User: The target is a PqqD family peptide modification chaperone from Pontixanthobacter.

Target sequence: MSAIRKASGEFIETDVDDETIIVSLASGELFSVKETGLAIWKLIDGSRDRGQLITALSAAYSVDETEIAYDIDAFLTDAARAGLLA

Starting nanobody, numbered sequentially: QVQLVETGGGLVQAGGSLRLSCVASGGDFEILRMGWFRQAPGKERDFVAGIIWSDGRTYYQDSVKGRFTISRDNAKNTVYLQMNSLKPEDTAVYYCKAKVRLLDNPGSLADVWGRGTLVTVSS

Co-folded model of the target and the binder:
Amino acid sequence: MSAIRKASGEFIETDVDDETIIVSLASGELFSVKETGLAIWKLIDGSRDRGQLITALSAAYSVDETEIAYDIDAFLTDAARAGLLA
Amino acid sequence: QVQLVETGGGLVQAGGSLRLSCVASGGDFEILRMGWFRQAPGKERDFVAGIIWSDGRTYYQDSVKGRFTISRDNAKNTVYLQMNSLKPEDTAVYYCKAKVRLLDNPGSLADVWGRGTLVTVSS
């Protein structure tokens, strides 16, 4: 399975307090990521596929793996639609 | 402003069935995902089931697999939870949750919670 990658050059991001604001250069859409969404975003560095993201977050949080998978799949679906993933 | 309204809660004997409904309405929005959470007395709110709106993928906590079924009606902005073979440990307030994109401000995503509906399963 292929590692998940950010579409470098297709967005800008800025850290503000405990969140990251991502702006798509193609659409101008703003995404505010914090808490679990920010953790997912930070783990997308080209080294992890979907299963490895689930494992990493399950180890970091005391949350059911099925809920983690739901959150990750929803995040990846949103990020892909916004053009943030390669 | 987007609102979620749950219906279908009530009192049922163990082994019985209930069907919960949750309708999203108010304003211009696009649903990204909807799901059900529950909170039993003295416990934290727990994930029950979720559905990703674009492709219909479903997710279930292990304790409800095979007994509960989440489904949707895209045209009605409605998510359902069919609960079969109910057990006393399923007693909880059931909350609908949605993540939506607000079409008035396309960069805005919102998490919306319903007010909850009580399900009581007696032995």

Model: All structures and outcomes here are model predictions, untested by experiment.

User: Does Arg33Ile/Gly107Asn/Leu109Val make the binder–target association less stable?

Model: Yes, it is predicted to be far less stable, so the starting design remains the current lead. The binder's Arg33, in CDR1, packs against the target's Tyr70 and Ala74 and forms a salt bridge with Asp78, which isoleucine cannot do. That loss may matter more than the swaps at the largely unengaged CDR3 positions 107 and 109, but the candidate has no reliable pose to check.

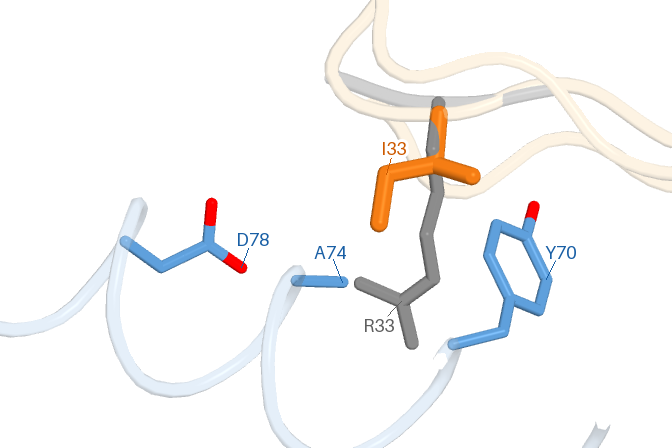
Arg33Ile overlaid on the starting pose near target Tyr70, Ala74 and Asp78, with the old side chain gray, the new one orange and target residues blue. Here and below, any dashes link polar atoms that lie close in one sampled model; the text follows the consensus of the predictions, so the two can differ.

User: Does Arg57Phe/Leu109Tyr strengthen or weaken the complex?

Model: It weakens the modelled complex greatly and leaves the binder's placement uncertain. In CDR2, Arg57 makes a salt bridge with the target's Asp73 and a hydrogen bond to Thr77. A phenyl ring offers neither, a plausible cost, though the accompanying tyrosine may contribute.

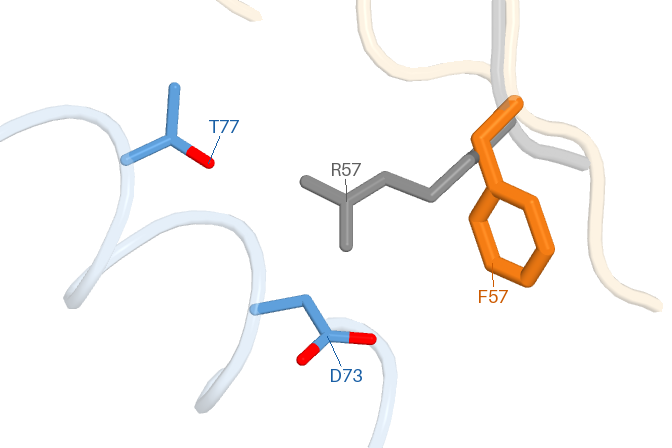
Arg57Phe overlaid on the starting pose beside target Asp73 and Thr77.

User: Quick question: does Leu32Phe/Gly107Phe make the nanobody bind better?

Model: No, it is predicted to bind worse. The binder's Leu32 rests against the target's Asp78, while its Gly107 only grazes the target's Leu30. Either new ring might crowd the interface, but the pose is too uncertain to tell.

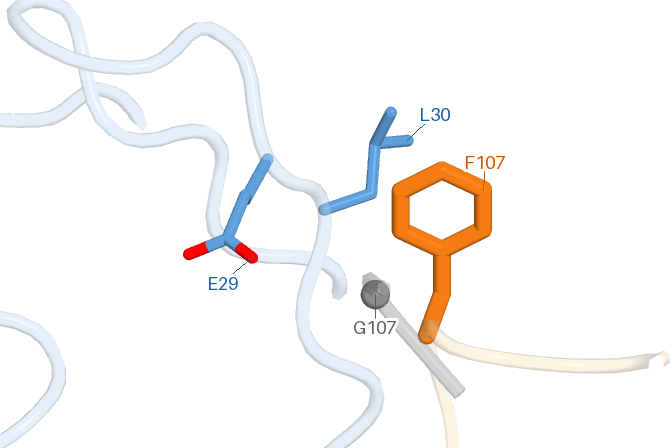
Gly107Phe near target Glu29 and Leu30.

User: Is the Met34Leu/Asp104Thr variant worth pursuing for binding?

Model: Yes, it is predicted to bind better and becomes the current lead. Met34 in CDR1 has a backbone hydrogen bond to the target's Tyr70, which leucine only brushes. Position 104 in CDR3 makes no lasting contact before or after, although the binder's Pro106 now packs against the target's Leu30. Removing a negative charge may help against this acidic target, but the contacts don't clearly explain the gain.

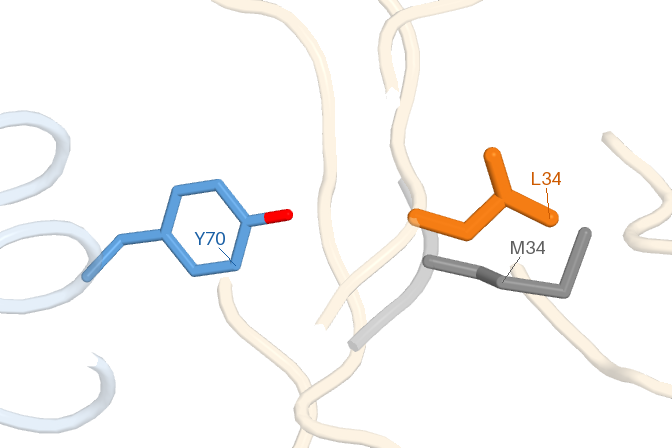
Met34Leu beside target Tyr70.

User: Does Arg33Val/Arg57Glu/Leu109Phe destabilize the association?

Model: Yes, severely in the prediction, with no dependable pose. In the current lead, Arg33 pairs with the target's Asp71, Arg57 pairs with Asp73, and Leu109 lies against Asp78. The swaps remove both positive charges and introduce a glutamate that would probably repel Asp73.

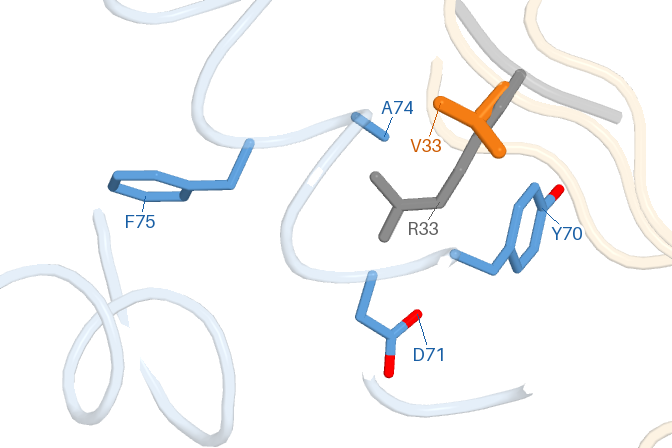
Arg33Val overlaid on the lead's pose near target Tyr70, Asp71, Ala74 and Phe75.

User: Does Gly50Leu/Leu109Ala make the complex stronger or weaker?

Model: Much weaker, as computed, and the binder finds no clear placement. Its Gly50, in CDR2, just reaches the target's Tyr70, so a leucine may take up room that ring needs. Alanine at 109 also shortens a side chain that touches the target's Asp78.

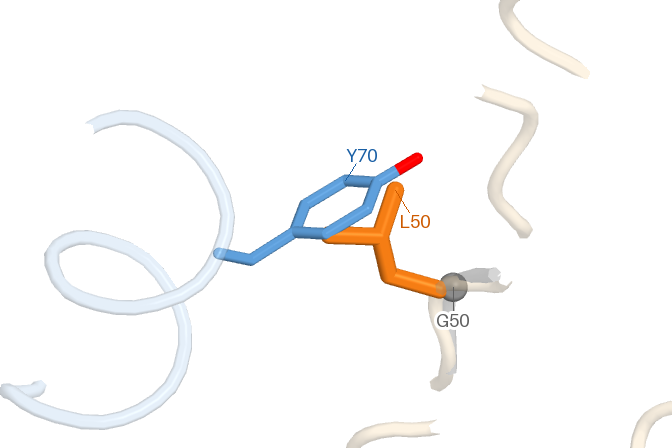
Gly50Leu overlaid on the lead's pose beside target Tyr70.

User: Does Leu32Tyr/Gly50Thr/Ile51Trp improve binding?

Model: No, predicted binding is far worse. All three swaps add bulk: at the binder's Leu32, against the target's Asp78, and at its Gly50 and Ile51, which skim the target's Tyr70. Crowding along this target helix is a reasonable guess, though there is no trustworthy pose to confirm it.

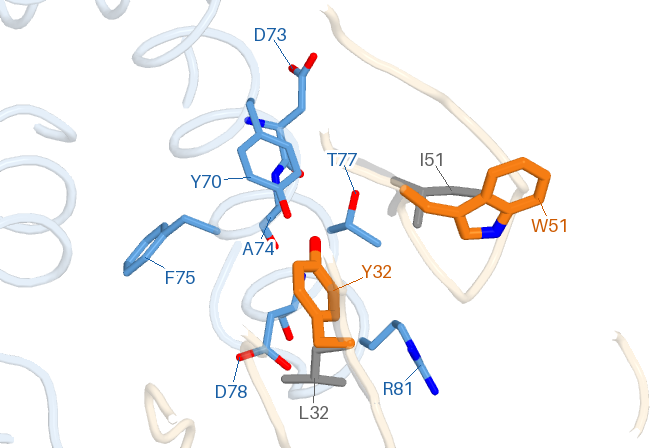
Leu32Tyr and Ile51Trp overlaid on the lead's pose near target Tyr70, Ala74 and Asp78.

User: Is Arg33Val/Gly50Pro/Tyr59Ile worth taking further?

Model: No, it is expected to bind much worse, and its pose is unresolved. Tyr59 in CDR2 lies against the target's Ala69, Tyr70 and Asp73 and hydrogen-bonds to Asp73. Isoleucine lacks both the ring and the hydroxyl. Valine also cannot keep Arg33's salt bridge, and proline may distort the binder's strand at 50, so the cause could be shared.

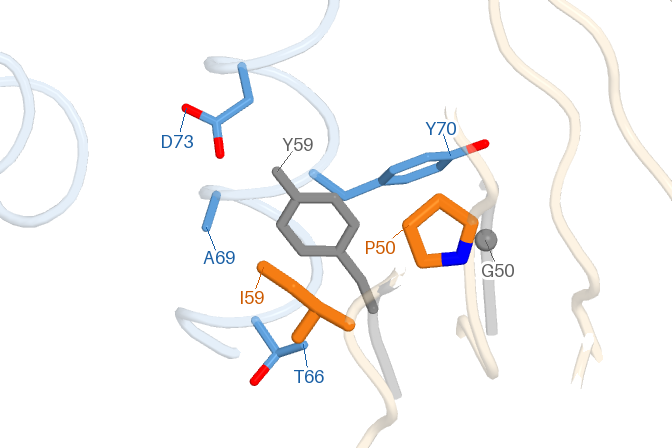
Tyr59Ile and Gly50Pro overlaid on the lead's pose near target Thr66, Ala69, Tyr70 and Asp73.

User: Does Arg57Tyr/Pro106Ser/Gly107Glu make the association less stable?

Model: Yes, the modelled association is far less stable, without a well-defined pose. Tyrosine can donate a hydrogen bond but cannot replace Arg57's charge opposite the target's Asp73. In CDR3, serine replaces a proline that packs against the target's Glu29 and Leu30, and the new glutamate might be repelled by Glu29.

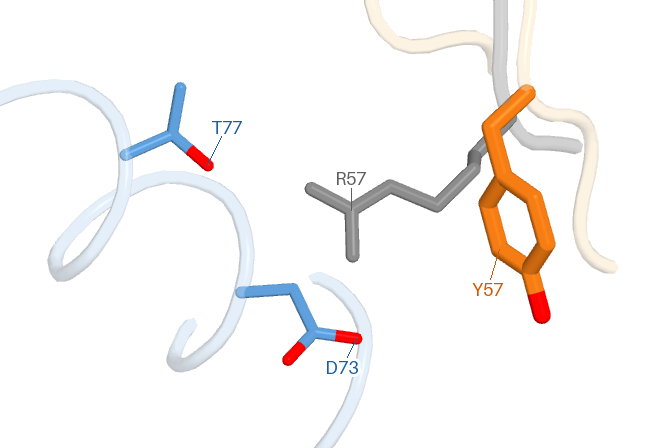
Arg57Tyr overlaid on the lead's pose beside target Asp73 and Thr77.

User: Does Arg33Phe/Ile52Lys/Ser54Glu strengthen or weaken the complex?

Model: It is predicted to weaken it sharply, and no convincing pose emerges. Ile52 in CDR2 sits against the target's Tyr70, Asp73 and Ala74, where lysine's charged tip may be awkward to bury. Phenylalanine gives up Arg33's pairing with Asp71, and Ser54, at the edge of the target's Thr77, becomes an acid facing an already acidic helix.

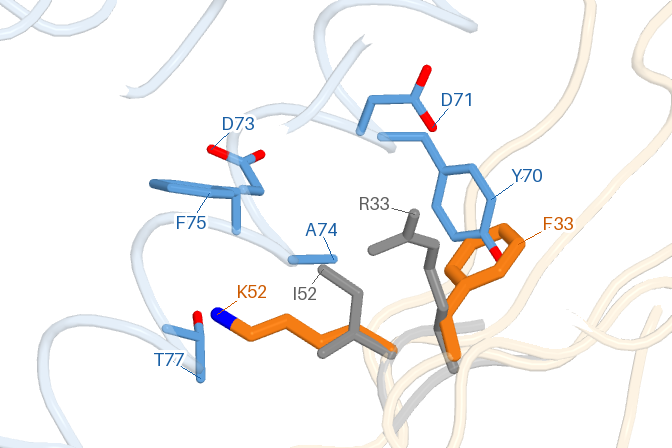
Ile52Lys and Arg33Phe overlaid on the lead's pose near target Tyr70, Asp71, Asp73 and Ala74.

User: Quick one: does Arg57Lys/Gly107Leu give better binding?

Model: No, computed binding goes down. Lys57 keeps the salt bridge with the target's Asp73, but loses the hydrogen bond to Thr77 and sits near the target's like-charged Arg50. Leu107 gains packing against Glu29 and a backbone hydrogen bond with Leu30, evidently not enough. This suggests that position 57 benefits from arginine's reach and hydrogen bonding as well as its charge.

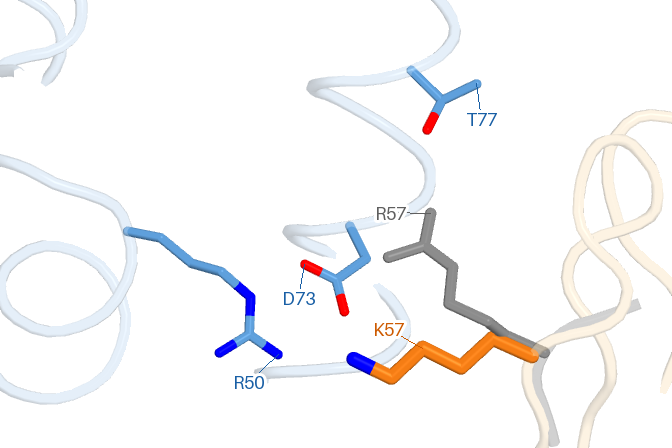
Arg57Lys near target Arg50, Asp73 and Thr77.

User: Is the Arg101Ser/Leu102Phe/Leu103Phe variant worth pursuing?

Model: Yes, it is predicted to bind far better and becomes the current lead. The pose shifts, and Ser101 hydrogen-bonds to the target's Asp78 in place of arginine's salt bridge. Neither leucine held a consistent contact. Now Phe102 packs against the target's Gly37, Ala74, Phe75 and Asp78, with a backbone hydrogen bond to Asp78. Phe103 settles among Ile22, Phe31, Val33, Trp41, Phe75, Asp78, Ala79 and Leu84.

The binder's Leu32 also gains contact with Ala74 and Thr77, while its Asp62 comes near the target's like-charged Asp64. Burying aromatic rings in a largely hydrophobic pocket probably drives the gain, though no swap is tested alone.

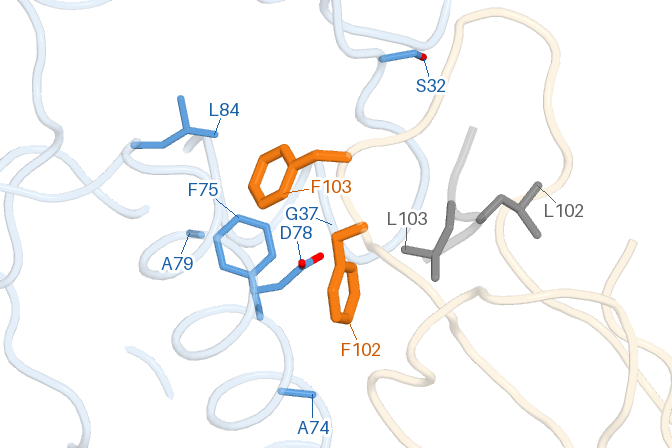
Leu102Phe and Leu103Phe, with the old binder laid onto the new pose, near target Gly37, Ala74, Phe75, Asp78, Ala79 and Leu84.

User: Does Leu34Met/Ser54Lys/Gly107Asn destabilize the association?

Model: Yes, predicted stability falls a long way, so the current lead stays. The binder's residue 34, which bonds through its backbone to the target's Tyr70 in this lead, still does so as methionine. Residue 54 trades a faint contact with Thr77 for one with Arg81, and 107 stays disengaged. The binder's Leu32 loses Thr77, but these small changes don't account for so large a drop.

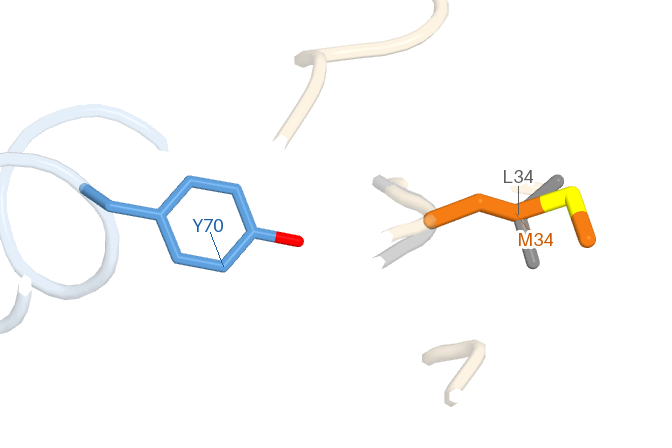
Leu34Met beside target Tyr70.

User: Does Leu34Met/Ser54Lys/Leu109Pro strengthen or weaken the complex?

Model: It strengthens the modelled complex, and this candidate becomes the current lead. Met34 keeps the backbone bond to the target's Tyr70, and Lys54 now packs against Thr77, which serine only grazed. Position 109 has no lasting target contact as leucine or proline. The previous candidate shares the first two swaps, so the contrast lies in keeping Gly107, adding Pro109, or both, perhaps through the shape of CDR3.

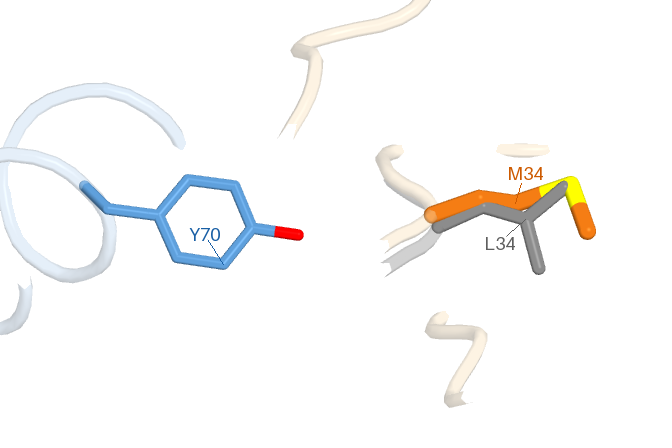
Leu34Met and the neighbouring target residue Tyr70.

User: Does Leu32Tyr/Lys54Gly/Thr104Ile make it bind better?

Model: No, it is expected to bind far worse. Tyr32 loses leucine's packing against the target's Ala74, Thr77 and Asp78, and Gly54 no longer reaches Thr77. Ile104 keeps threonine's backbone hydrogen bond with the target's Ser32. The binder's Glu30 loses its salt bridge with Arg81, and its Arg33 leaves Tyr70 and Asp71 to pair with Asp78. Although Phe102 gains contact with Asp71, CDR1's grip on the helix appears disrupted.

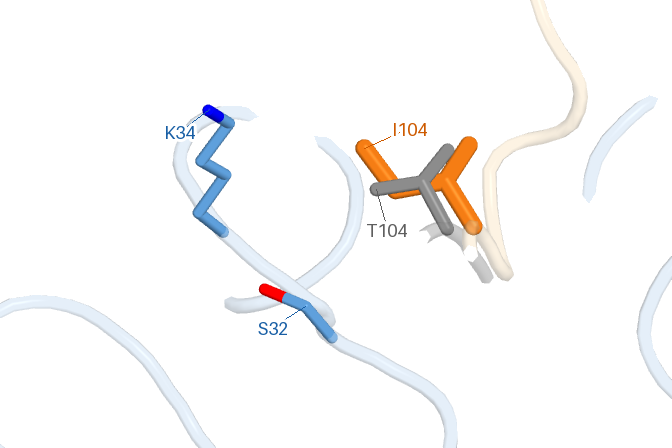
Thr104Ile near target Ser32 and Lys34.

User: Is Ile51Tyr/Ile52His/Arg57Asn worth pursuing for binding?

Model: No, predicted binding is worse, and the current lead stands. Position 51 still only brushes the target's Tyr70. His52 preserves isoleucine's packing and adds a hydrogen bond to Tyr70's backbone, but the short, neutral Asn57 loses arginine's bonds to Asp73 and Thr77, the likeliest cost. The binder's Leu32 and Lys54 also slip off Thr77, and its Arg33 stops packing against Asp71, while its Ala110 gains contact with the target's Lys34.

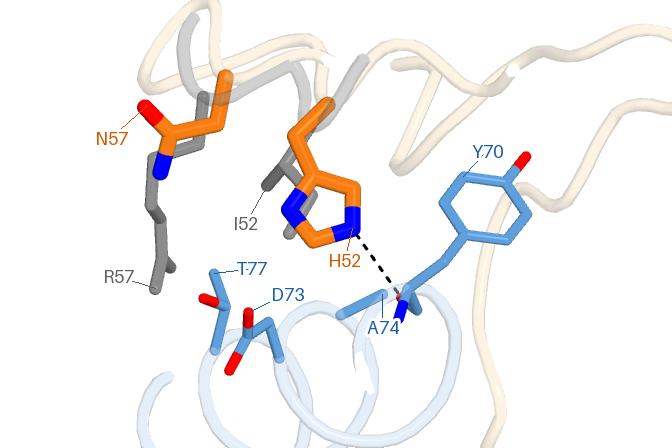
Ile52His and Arg57Asn near target Tyr70, Asp73, Ala74 and Thr77.

User: Which design is best overall, and what does this target want from a binder?

Model: The best carries Ser54Lys/Arg101Ser/Leu102Phe/Leu103Phe/Asp104Thr/Leu109Pro, with Met34 restored. It is predicted to bind far better than the start, with a confidently modelled interface.

Its sequence: QVQLVETGGGLVQAGGSLRLSCVASGGDFEILRMGWFRQAPGKERDFVAGIIWKDGRTYYQDSVKGRFTISRDNAKNTVYLQMNSLKPEDTAVYYCKAKVSFFTNPGSPADVWGRGTLVTVSS

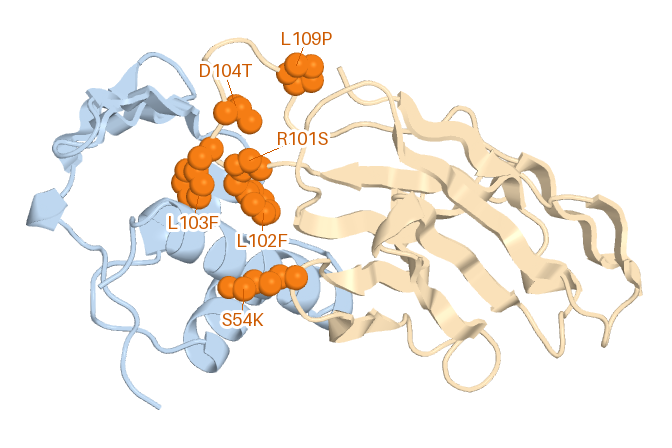
The final complex, with the target pale blue, the binder pale orange and side chains that differ from the start as orange spheres.

The predictions favor aromatic side chains at binder positions 102 and 103, filling the hydrophobic pocket around the target's Phe31, Trp41 and Phe75, with a small polar Ser101 bonding to Asp78. Beside them, the binder's Thr104 and Ser108 make backbone hydrogen bonds to the target's Ser32 and Lys34.

Along the target's acidic helix, they favor complementary charge and snug packing. The binder's Arg33 pairs with Asp71, its Arg57 with Asp73 and Thr77, and its Glu30 with Arg81. Its Phe47, Ile52 and Tyr59 surround Tyr70, with Tyr59 also bonding to Asp73, while its Leu32 and Lys54 cover Thr77.

They disfavor replacing Arg33 or Arg57, putting a ring at 32, and giving Gly50 or Gly107 a side chain. Every such candidate fares worse in the models, though always alongside other swaps, so these cautions remain inferences.